The starting design was a 93-residue minibinder that rested its second and third helices against a Methanolobus protein, the ferredoxin subunit of nitrite reductase and ring-hydroxylating dioxygenase. All structures and outcomes described here were computed, and none was confirmed by experiment.

Target sequence: MTSWTIAASETDVKEGKMKPVELGGTRILLVRVDGEIFAIENRCPHMNCPLQGGILVDHSIKCPCHSWTFDLRTGAYVASDKIKVNVYETQLKDGNISVLV

Starting binder sequence: SYSEYVERLLEFLRRAVMRGDLESLNKFLNIIERAYPKEAHEVEKEVDKLFEMVLEGKSKEAIERKYREVKSILEKLLYEKPSDKLIEILKQQ

Predicted structure:
């Protein structure tokens, strides 16, 4: 069962910035690129490094630990779509960012 | 013997990489980080390059060539800087 959960104020995540949040025990990273909010699992499957503090390039995030790069839209690792981080739906409503978890 | 531990560790790496097995790759890299904390970053970069080549489906010849490079780097480290910590880790079933 999934439900919409308020994760942050819209103003908490500015363009090109990211905000780590925890929703019901799930670690999620909120990222804004080209006005759009993305929500991904804040854990790289390579050695379980947090993705927060990584480098944003277009619609991808490069992990700060070993530079593994994931697409923000699909969660897919750049070298193979068989390796992914979870991606979550987002909604902007009444000044809040909500995530479907 | 120490050389038997080295051979088993390298075979574990070969299988992990050639099968595209990320879970096994992570286990190998964790062992290296624990046994060789100063050298781990550079080893991880080379191992990750090889793993990426396999996932991308590079030619068998290119993958084998990179594997031999990575193996050579690891053999140099493991034999020039034998590690009691490595042996301790590998003895833990």
């Amino acid at each position: 069962m999934t439900s919409w959960t308020i994760a942050a104020s819209e103003t908490d995540v500015k363009e090109g910035k990211m905000k780590p949040v925890e929703l019901g025990g799930t670690r999620i990273l909120l990222v804004r690129v080209d006005g759009e909010i993305f929500a991904i699992e804040n854990r790289c499957p390579h050695m379980n490094c947090p993705l927060q503090g990584g480098i944003l390039v277009d619609h991808s995030i490069k992990c700060p630990c070993h530079s593994w790069t994931f697409d923000l839209r699909t969660g897919a690792y750049v070298a193979s779509d068989k390796i992914k981080v979870n991606v979550y739906e987002t909604q902007l409503k009444d000044g809040n960012i909500s995530v479907l978890v | 013997s120490y050389s038997e531990y080295v051979e088993r560790l390298l075979e574990f790496l070969r299988r992990a990489v050639m099968r595209g097995d990320l879970e096994s790759l992570n286990k190998f890299l964790n062992i290296i980080e624990r046994a060789y904390p100063k050298e781990a970053h550079e080893v991880e970069k080379e191992v990750d390059k090889l793993f990426e080549m396999v996932l991308e489906g590079k030619s068998k010849e290119a993958i084998e060539r990179k594997y031999r490079e990575v193996k050579s780097i690891l053999e140099k480290l493991l034999y020039e800087k034998p590690s009691d910590k490595l042996i301790e880790i590998l003895k833990q079933q």

On binder helix 2, Leu22 lay against the target's Pro45, Trp68 and Ile83, while Asn26, Leu29 and Glu33 lined the target loop running from Pro45 to Met47. On helix 3, Glu44 and Asp48 hydrogen-bonded to target His66 and His46, respectively. Further along that helix, Phe51 met target Trp68, Glu52 met Ala79, and Leu55 lay across Tyr77 and Ser80.

Grafting Leu22Tyr onto the starting design, the initial baseline, greatly loosened its predicted grip on the target. Leucine had fitted among the nonpolar side chains of target Pro45, Trp68 and Ile83, whereas the tyrosine candidate could not be placed reliably. Either the larger ring or its polar hydroxyl may have been hard to accommodate.

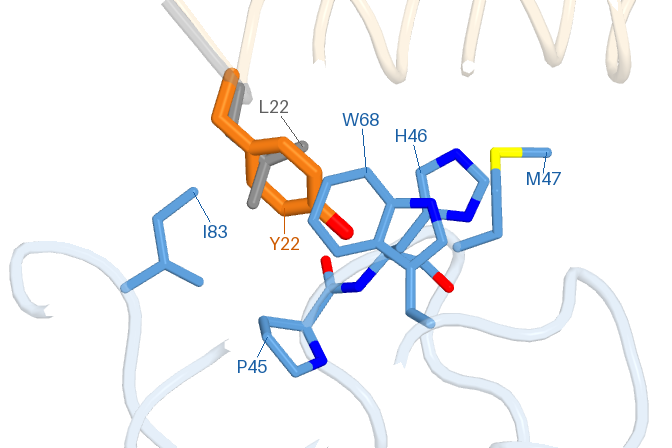
Leu22Tyr is laid onto the baseline pose near target Pro45, His46, Met47, Trp68 and Ile83, with the old side chain gray, the new one orange and target residues blue. In every panel, a dashed line is a polar contact in that particular model; some don't hold up in repeat predictions, and the text doesn't count them.

The Asn26Ser candidate was predicted to bind less tightly than the baseline. Asn26 had hydrogen-bonded to the target backbone at Pro45 and Met47 while resting against His46 and Met47. No dependable binding arrangement emerged with serine, whose shorter side chain probably could not bridge both backbone sites.

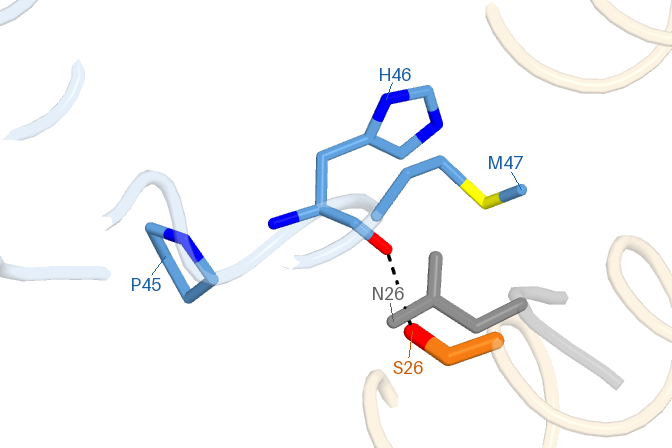
Asn26Ser is shown with target Pro45, His46 and Met47.

Incorporating Leu22Phe sharply reduced predicted affinity. Leucine's fit against target Pro45, Trp68 and Ile83 again gave way to an uncertain placement. Since phenylalanine has no hydroxyl, the bulk and flat shape of an aromatic ring offered the simpler explanation for both results at this position.

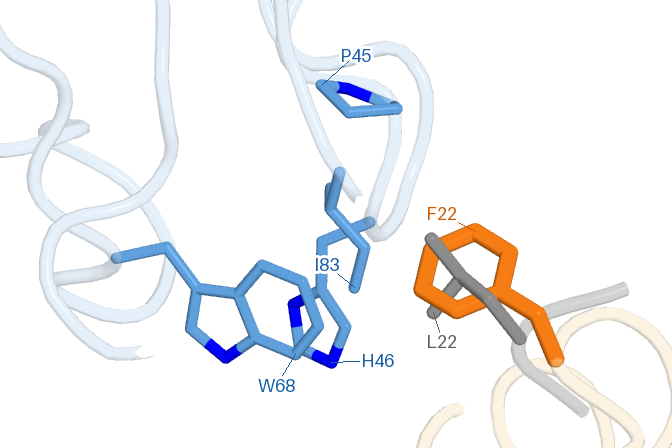
Leu22Phe appears beside target Pro45, His46, Trp68 and Ile83.

Introducing Asp48Met on helix 3 left the binder with a much weaker modelled hold on the target. Aspartate had formed a hydrogen bond with target His46, for which methionine's largely nonpolar side chain would be a poor substitute. That loss was a plausible cause, although the candidate's position was too uncertain to assign new contacts.

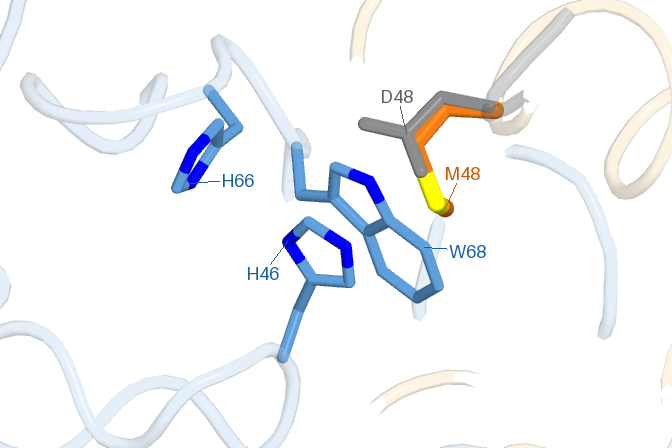
Asp48Met is laid onto the baseline pose beside target His46, His66 and Trp68.

The Asn26Glu candidate was computed to bind far less tightly than the baseline and had no well-defined position on the target. Asparagine's amide can donate hydrogen bonds to backbone carbonyls, which a charged glutamate cannot do. The longer, acidic side chain was therefore probably a poor partner for the target backbone at Pro45 and Met47.

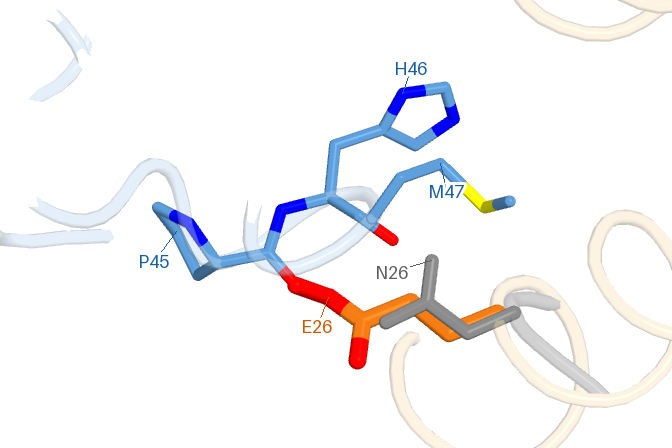
Asn26Glu is drawn alongside target Pro45, His46 and Met47.

Incorporating Glu44Lys caused a large drop in predicted affinity. Glutamate had both hydrogen-bonded to target His66 and rested against it, while the lysine candidate yielded no trustworthy complex. Lysine reversed the charge and could not accept a hydrogen bond, either of which may have been unfavorable beside the histidine.

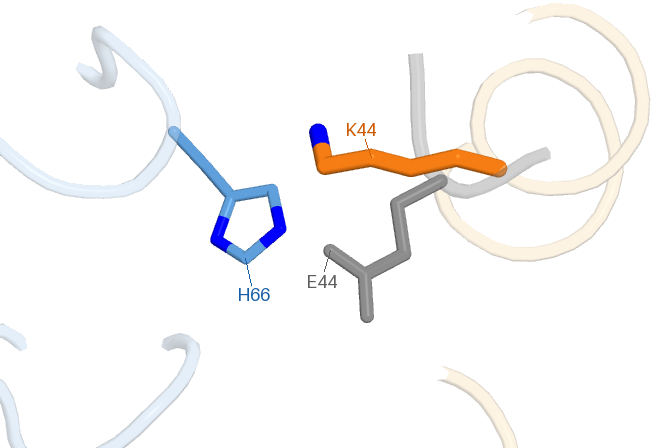
Glu44Lys is shown next to target His66.

Grafting Leu55Glu onto the baseline substantially loosened its predicted grip. Leucine had covered target Tyr77 and Ser80 from helix 3, and with glutamate the binding geometry was unresolved. A likely reason was the cost of drawing a charged group out of water into a spot previously filled by hydrocarbon.

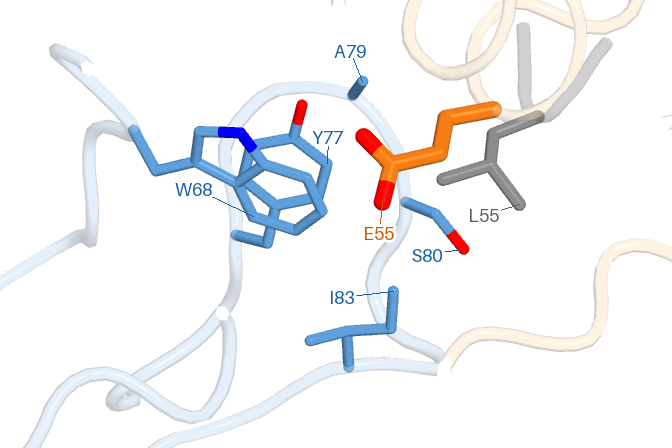
Leu55Glu is laid onto the baseline pose among target Trp68, Tyr77, Ala79, Ser80 and Ile83.

The Asp48Asn candidate was predicted to bind much more weakly than the baseline, and its placement was unreliable. Asparagine is nearly the same size as aspartate but carries no charge. Taken with the methionine result, this suggested that the interaction with target His46 depended on the carboxylate itself.

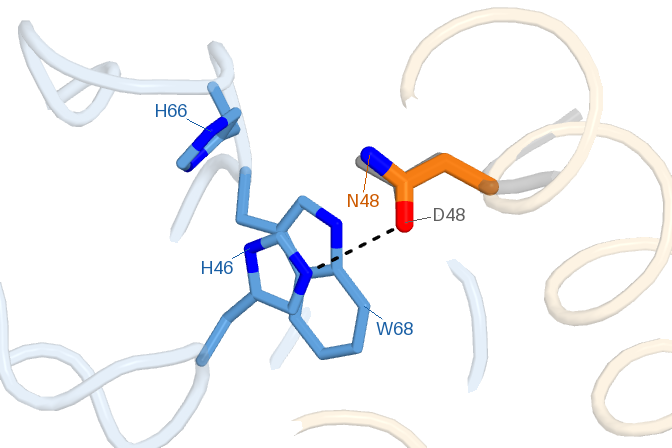
Asp48Asn appears with target His46, His66 and Trp68.

Incorporating Glu52Val raised predicted affinity, and this candidate became the baseline. Glutamate had touched only target Ala79, whereas valine reached both Tyr77 and Ala79, a surface that plausibly suited a compact nonpolar group. Nearby, binder Leu55 traded target Tyr77 for Ile83, and binder Glu56 came to rest against target Ser80 with a hydrogen bond. Packing was lost between binder Glu44 and target His66, and between binder Phe51 and target Trp68. The benefit may thus have reflected a wider resettling of helix 3.

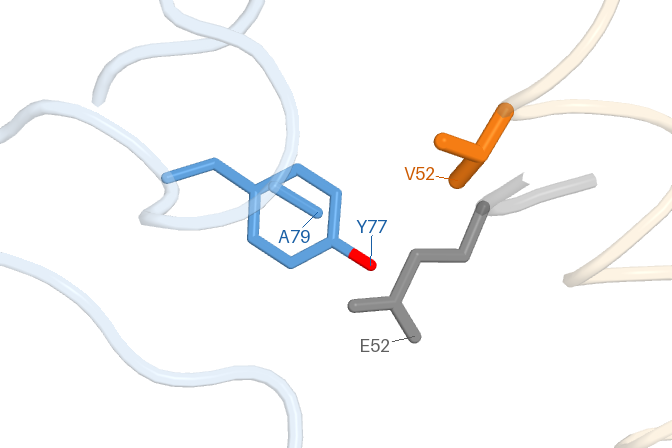
Glu52Val is shown with target Tyr77 and Ala79.

Adding Leu29Phe to the baseline, which now carried Val52, greatly weakened its modelled hold. Leu29 had sat against target His46 and Met47 from helix 2, and the phenylalanine candidate did not settle into a credible orientation. The rigid ring may have been too large for the space between helix and loop.

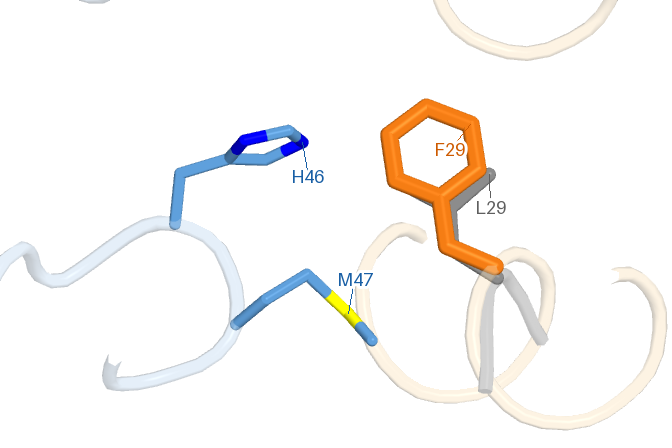
Leu29Phe is drawn beside target His46 and Met47.

The Glu44Tyr candidate was expected to bind about as tightly as the baseline and was not carried forward. Tyrosine kept a hydrogen bond to target His66 and added packing against it, with no evident net benefit. A negative charge therefore seemed dispensable at binder position 44, despite the earlier result with lysine.

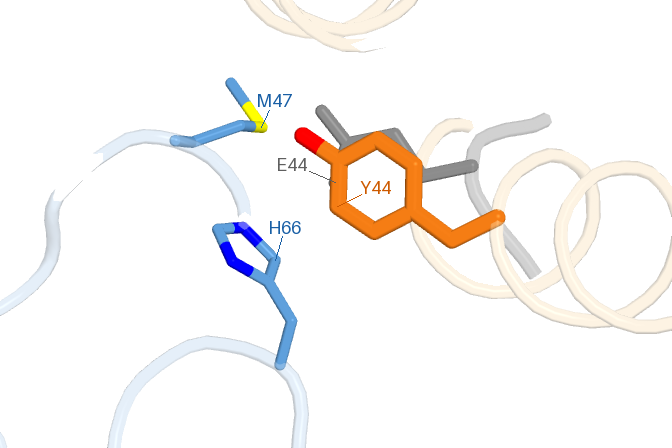
Glu44Tyr appears alongside target Met47 and His66.

Incorporating Glu56Thr reduced predicted affinity. Glutamate had lain against target Ser80 and hydrogen-bonded to it, while threonine only grazed target Ala79. Binder Phe51 regained its contact with target Trp68, apparently without making up the difference. Threonine can also form hydrogen bonds, so its shorter reach was the likely limitation.

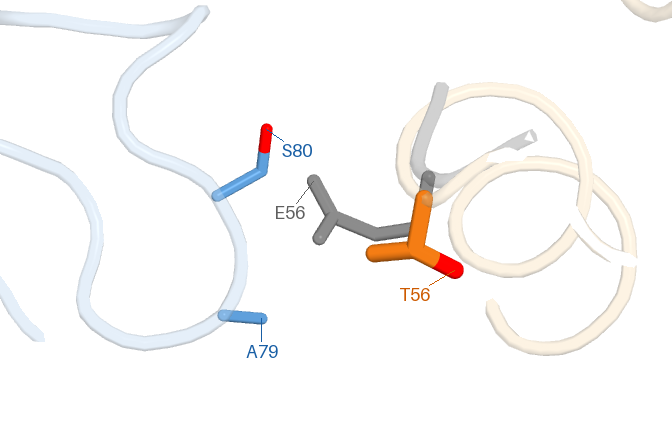
Glu56Thr is shown near target Ala79 and Ser80.

Grafting Glu44Ile onto the baseline greatly improved its predicted grip, and the replacement was carried forward alongside Val52. Isoleucine gave up the hydrogen bond to target His66 and instead nestled against both Met47 and His66. Binder Phe51 also returned to target Trp68. Neither glutamate nor tyrosine had engaged Met47 from this position, suggesting that a branched hydrocarbon spanning both target residues was worth more than the polar bond.

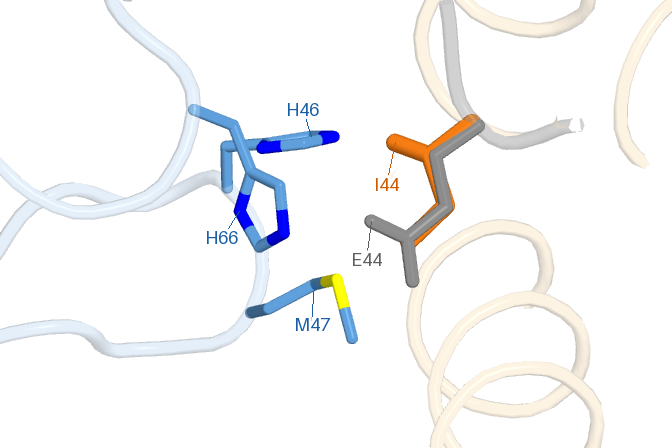
Glu44Ile is drawn with target His46, Met47 and His66.

The Phe51Met candidate was computed to bind far less tightly than the new baseline. Phenylalanine had leaned on target Trp68, and with methionine the complex could not be modelled with confidence. A flexible chain probably replaced the contact between two aromatic side chains poorly. That contact did not fully explain the size of the loss, however, since the Glu52Val candidate had fared well without it.

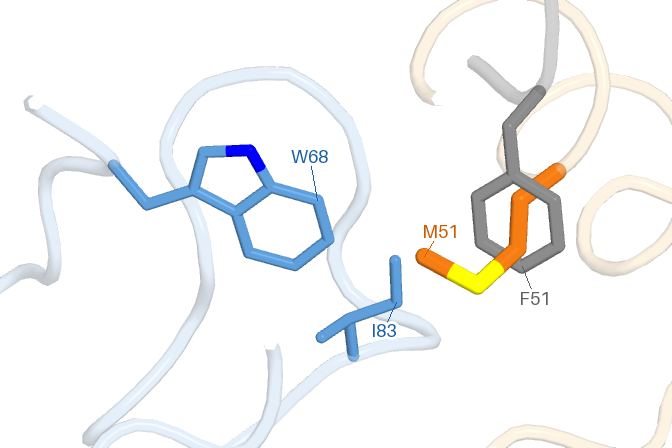
Phe51Met appears next to target Trp68 and Ile83.

Incorporating Glu33Phe lowered predicted affinity. In the baseline, this helix 2 glutamate lay along target Met47 and by now also hydrogen-bonded to target His66. Phenylalanine lost that bond and only brushed Met47, so it appeared to remove a polar interaction without supplying useful packing in return.

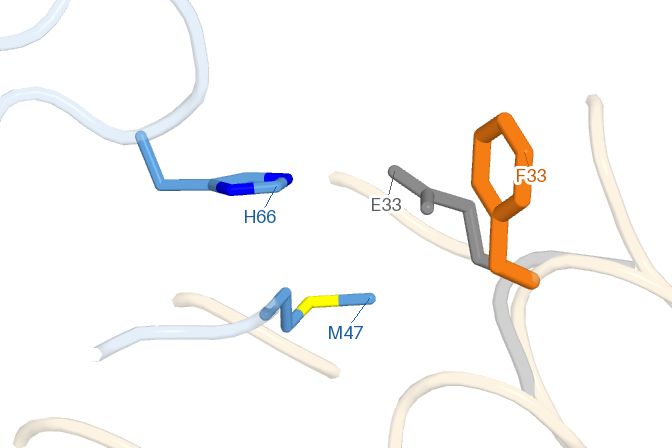
Glu33Phe is shown beside target Met47 and His66.

Introducing Asn26Met into the baseline severely loosened its modelled grip and left its position on the target uncertain. Methionine could not reproduce the amide's hydrogen bonds to the target backbone at Pro45 and Met47. Together with serine and glutamate, it pointed to a need for both the length and the bonding pattern of asparagine.

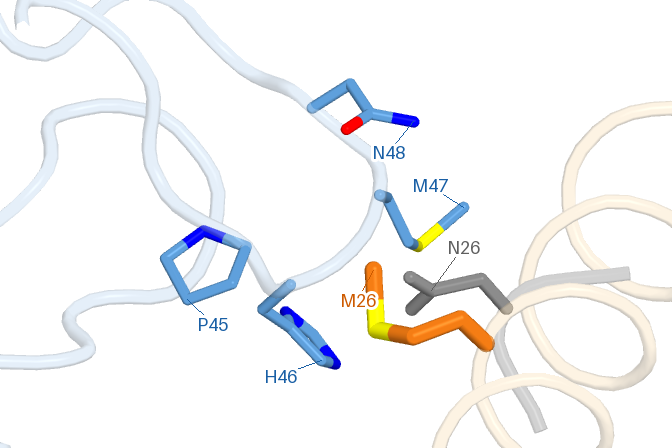
Asn26Met is laid onto the baseline pose near target Pro45, His46, Met47 and Asn48.

The Leu29Val candidate was predicted to bind much less tightly than the baseline. Valine still touched target Met47 but no longer reached His46. The losses spread along binder helix 2: Leu22 parted from target Ile83, Asn26 lost its hydrogen bond to the Met47 backbone, and Glu33 no longer rested on Met47. With both a smaller and a larger side chain disfavored, leucine seemed to provide the fit that seated this helix.

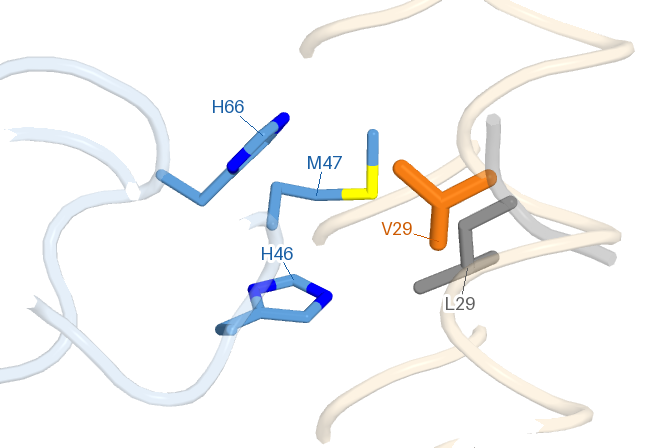
Leu29Val is drawn alongside target His46, Met47 and His66.

The best design in the series carried Glu44Ile and Glu52Val. It was predicted to bind far more tightly than the starting design, and its interface was modelled with confidence.

Final binder sequence: SYSEYVERLLEFLRRAVMRGDLESLNKFLNIIERAYPKEAHEVIKEVDKLFVMVLEGKSKEAIERKYREVKSILEKLLYEKPSDKLIEILKQQ

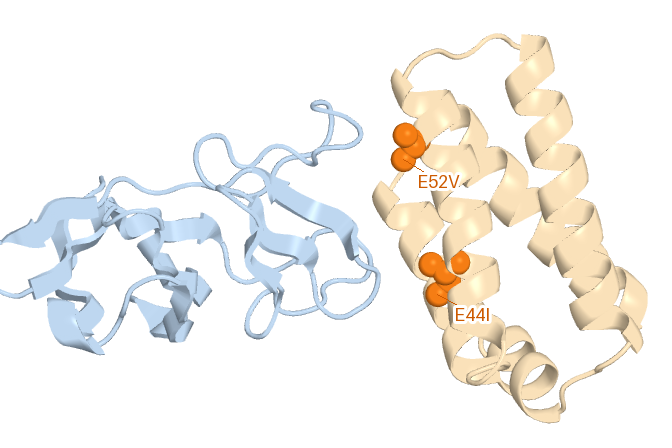
The whole final complex is shown with the target in pale blue, the binder in pale orange, and the side chains from Glu44Ile and Glu52Val as orange spheres.

Overall, the predictions favored two helices fitted closely to a site made of target loops and one strand residue, Trp68. On binder helix 2, they favored leucine at position 22 against target Pro45, Trp68 and Ile83, and leucine at 29 against His46 and Met47. The preferred polar residues on that helix were Asn26, bonded to the target backbone at Pro45 and Met47, and Glu33, bonded to target His66.

On binder helix 3, they favored branched nonpolar side chains at three positions: Ile44 against target Met47 and His66, Val52 against Tyr77 and Ala79, and Leu55 against Ser80 and Ile83, with a backbone hydrogen bond to Lys82. Binder Phe51 supplied an aromatic partner for target Trp68. Two binder acids completed the final interface, Asp48 hydrogen-bonding to target His46 and Trp68, and Glu56 to target Ser80.

The predictions disfavored aromatic rings at binder positions 22, 29 and 33, shorter side chains at 29 and 56, lysine at 44, methionine at 51, glutamate at 55, and every replacement tried for Asn26 or Asp48. Exchanging an acid for a nonpolar residue improved predicted binding at positions 44 and 52, where the new side chain spanned two target residues, but weakened it at 33 and 48, where the hydrogen bonds to the target's histidines appeared worth keeping.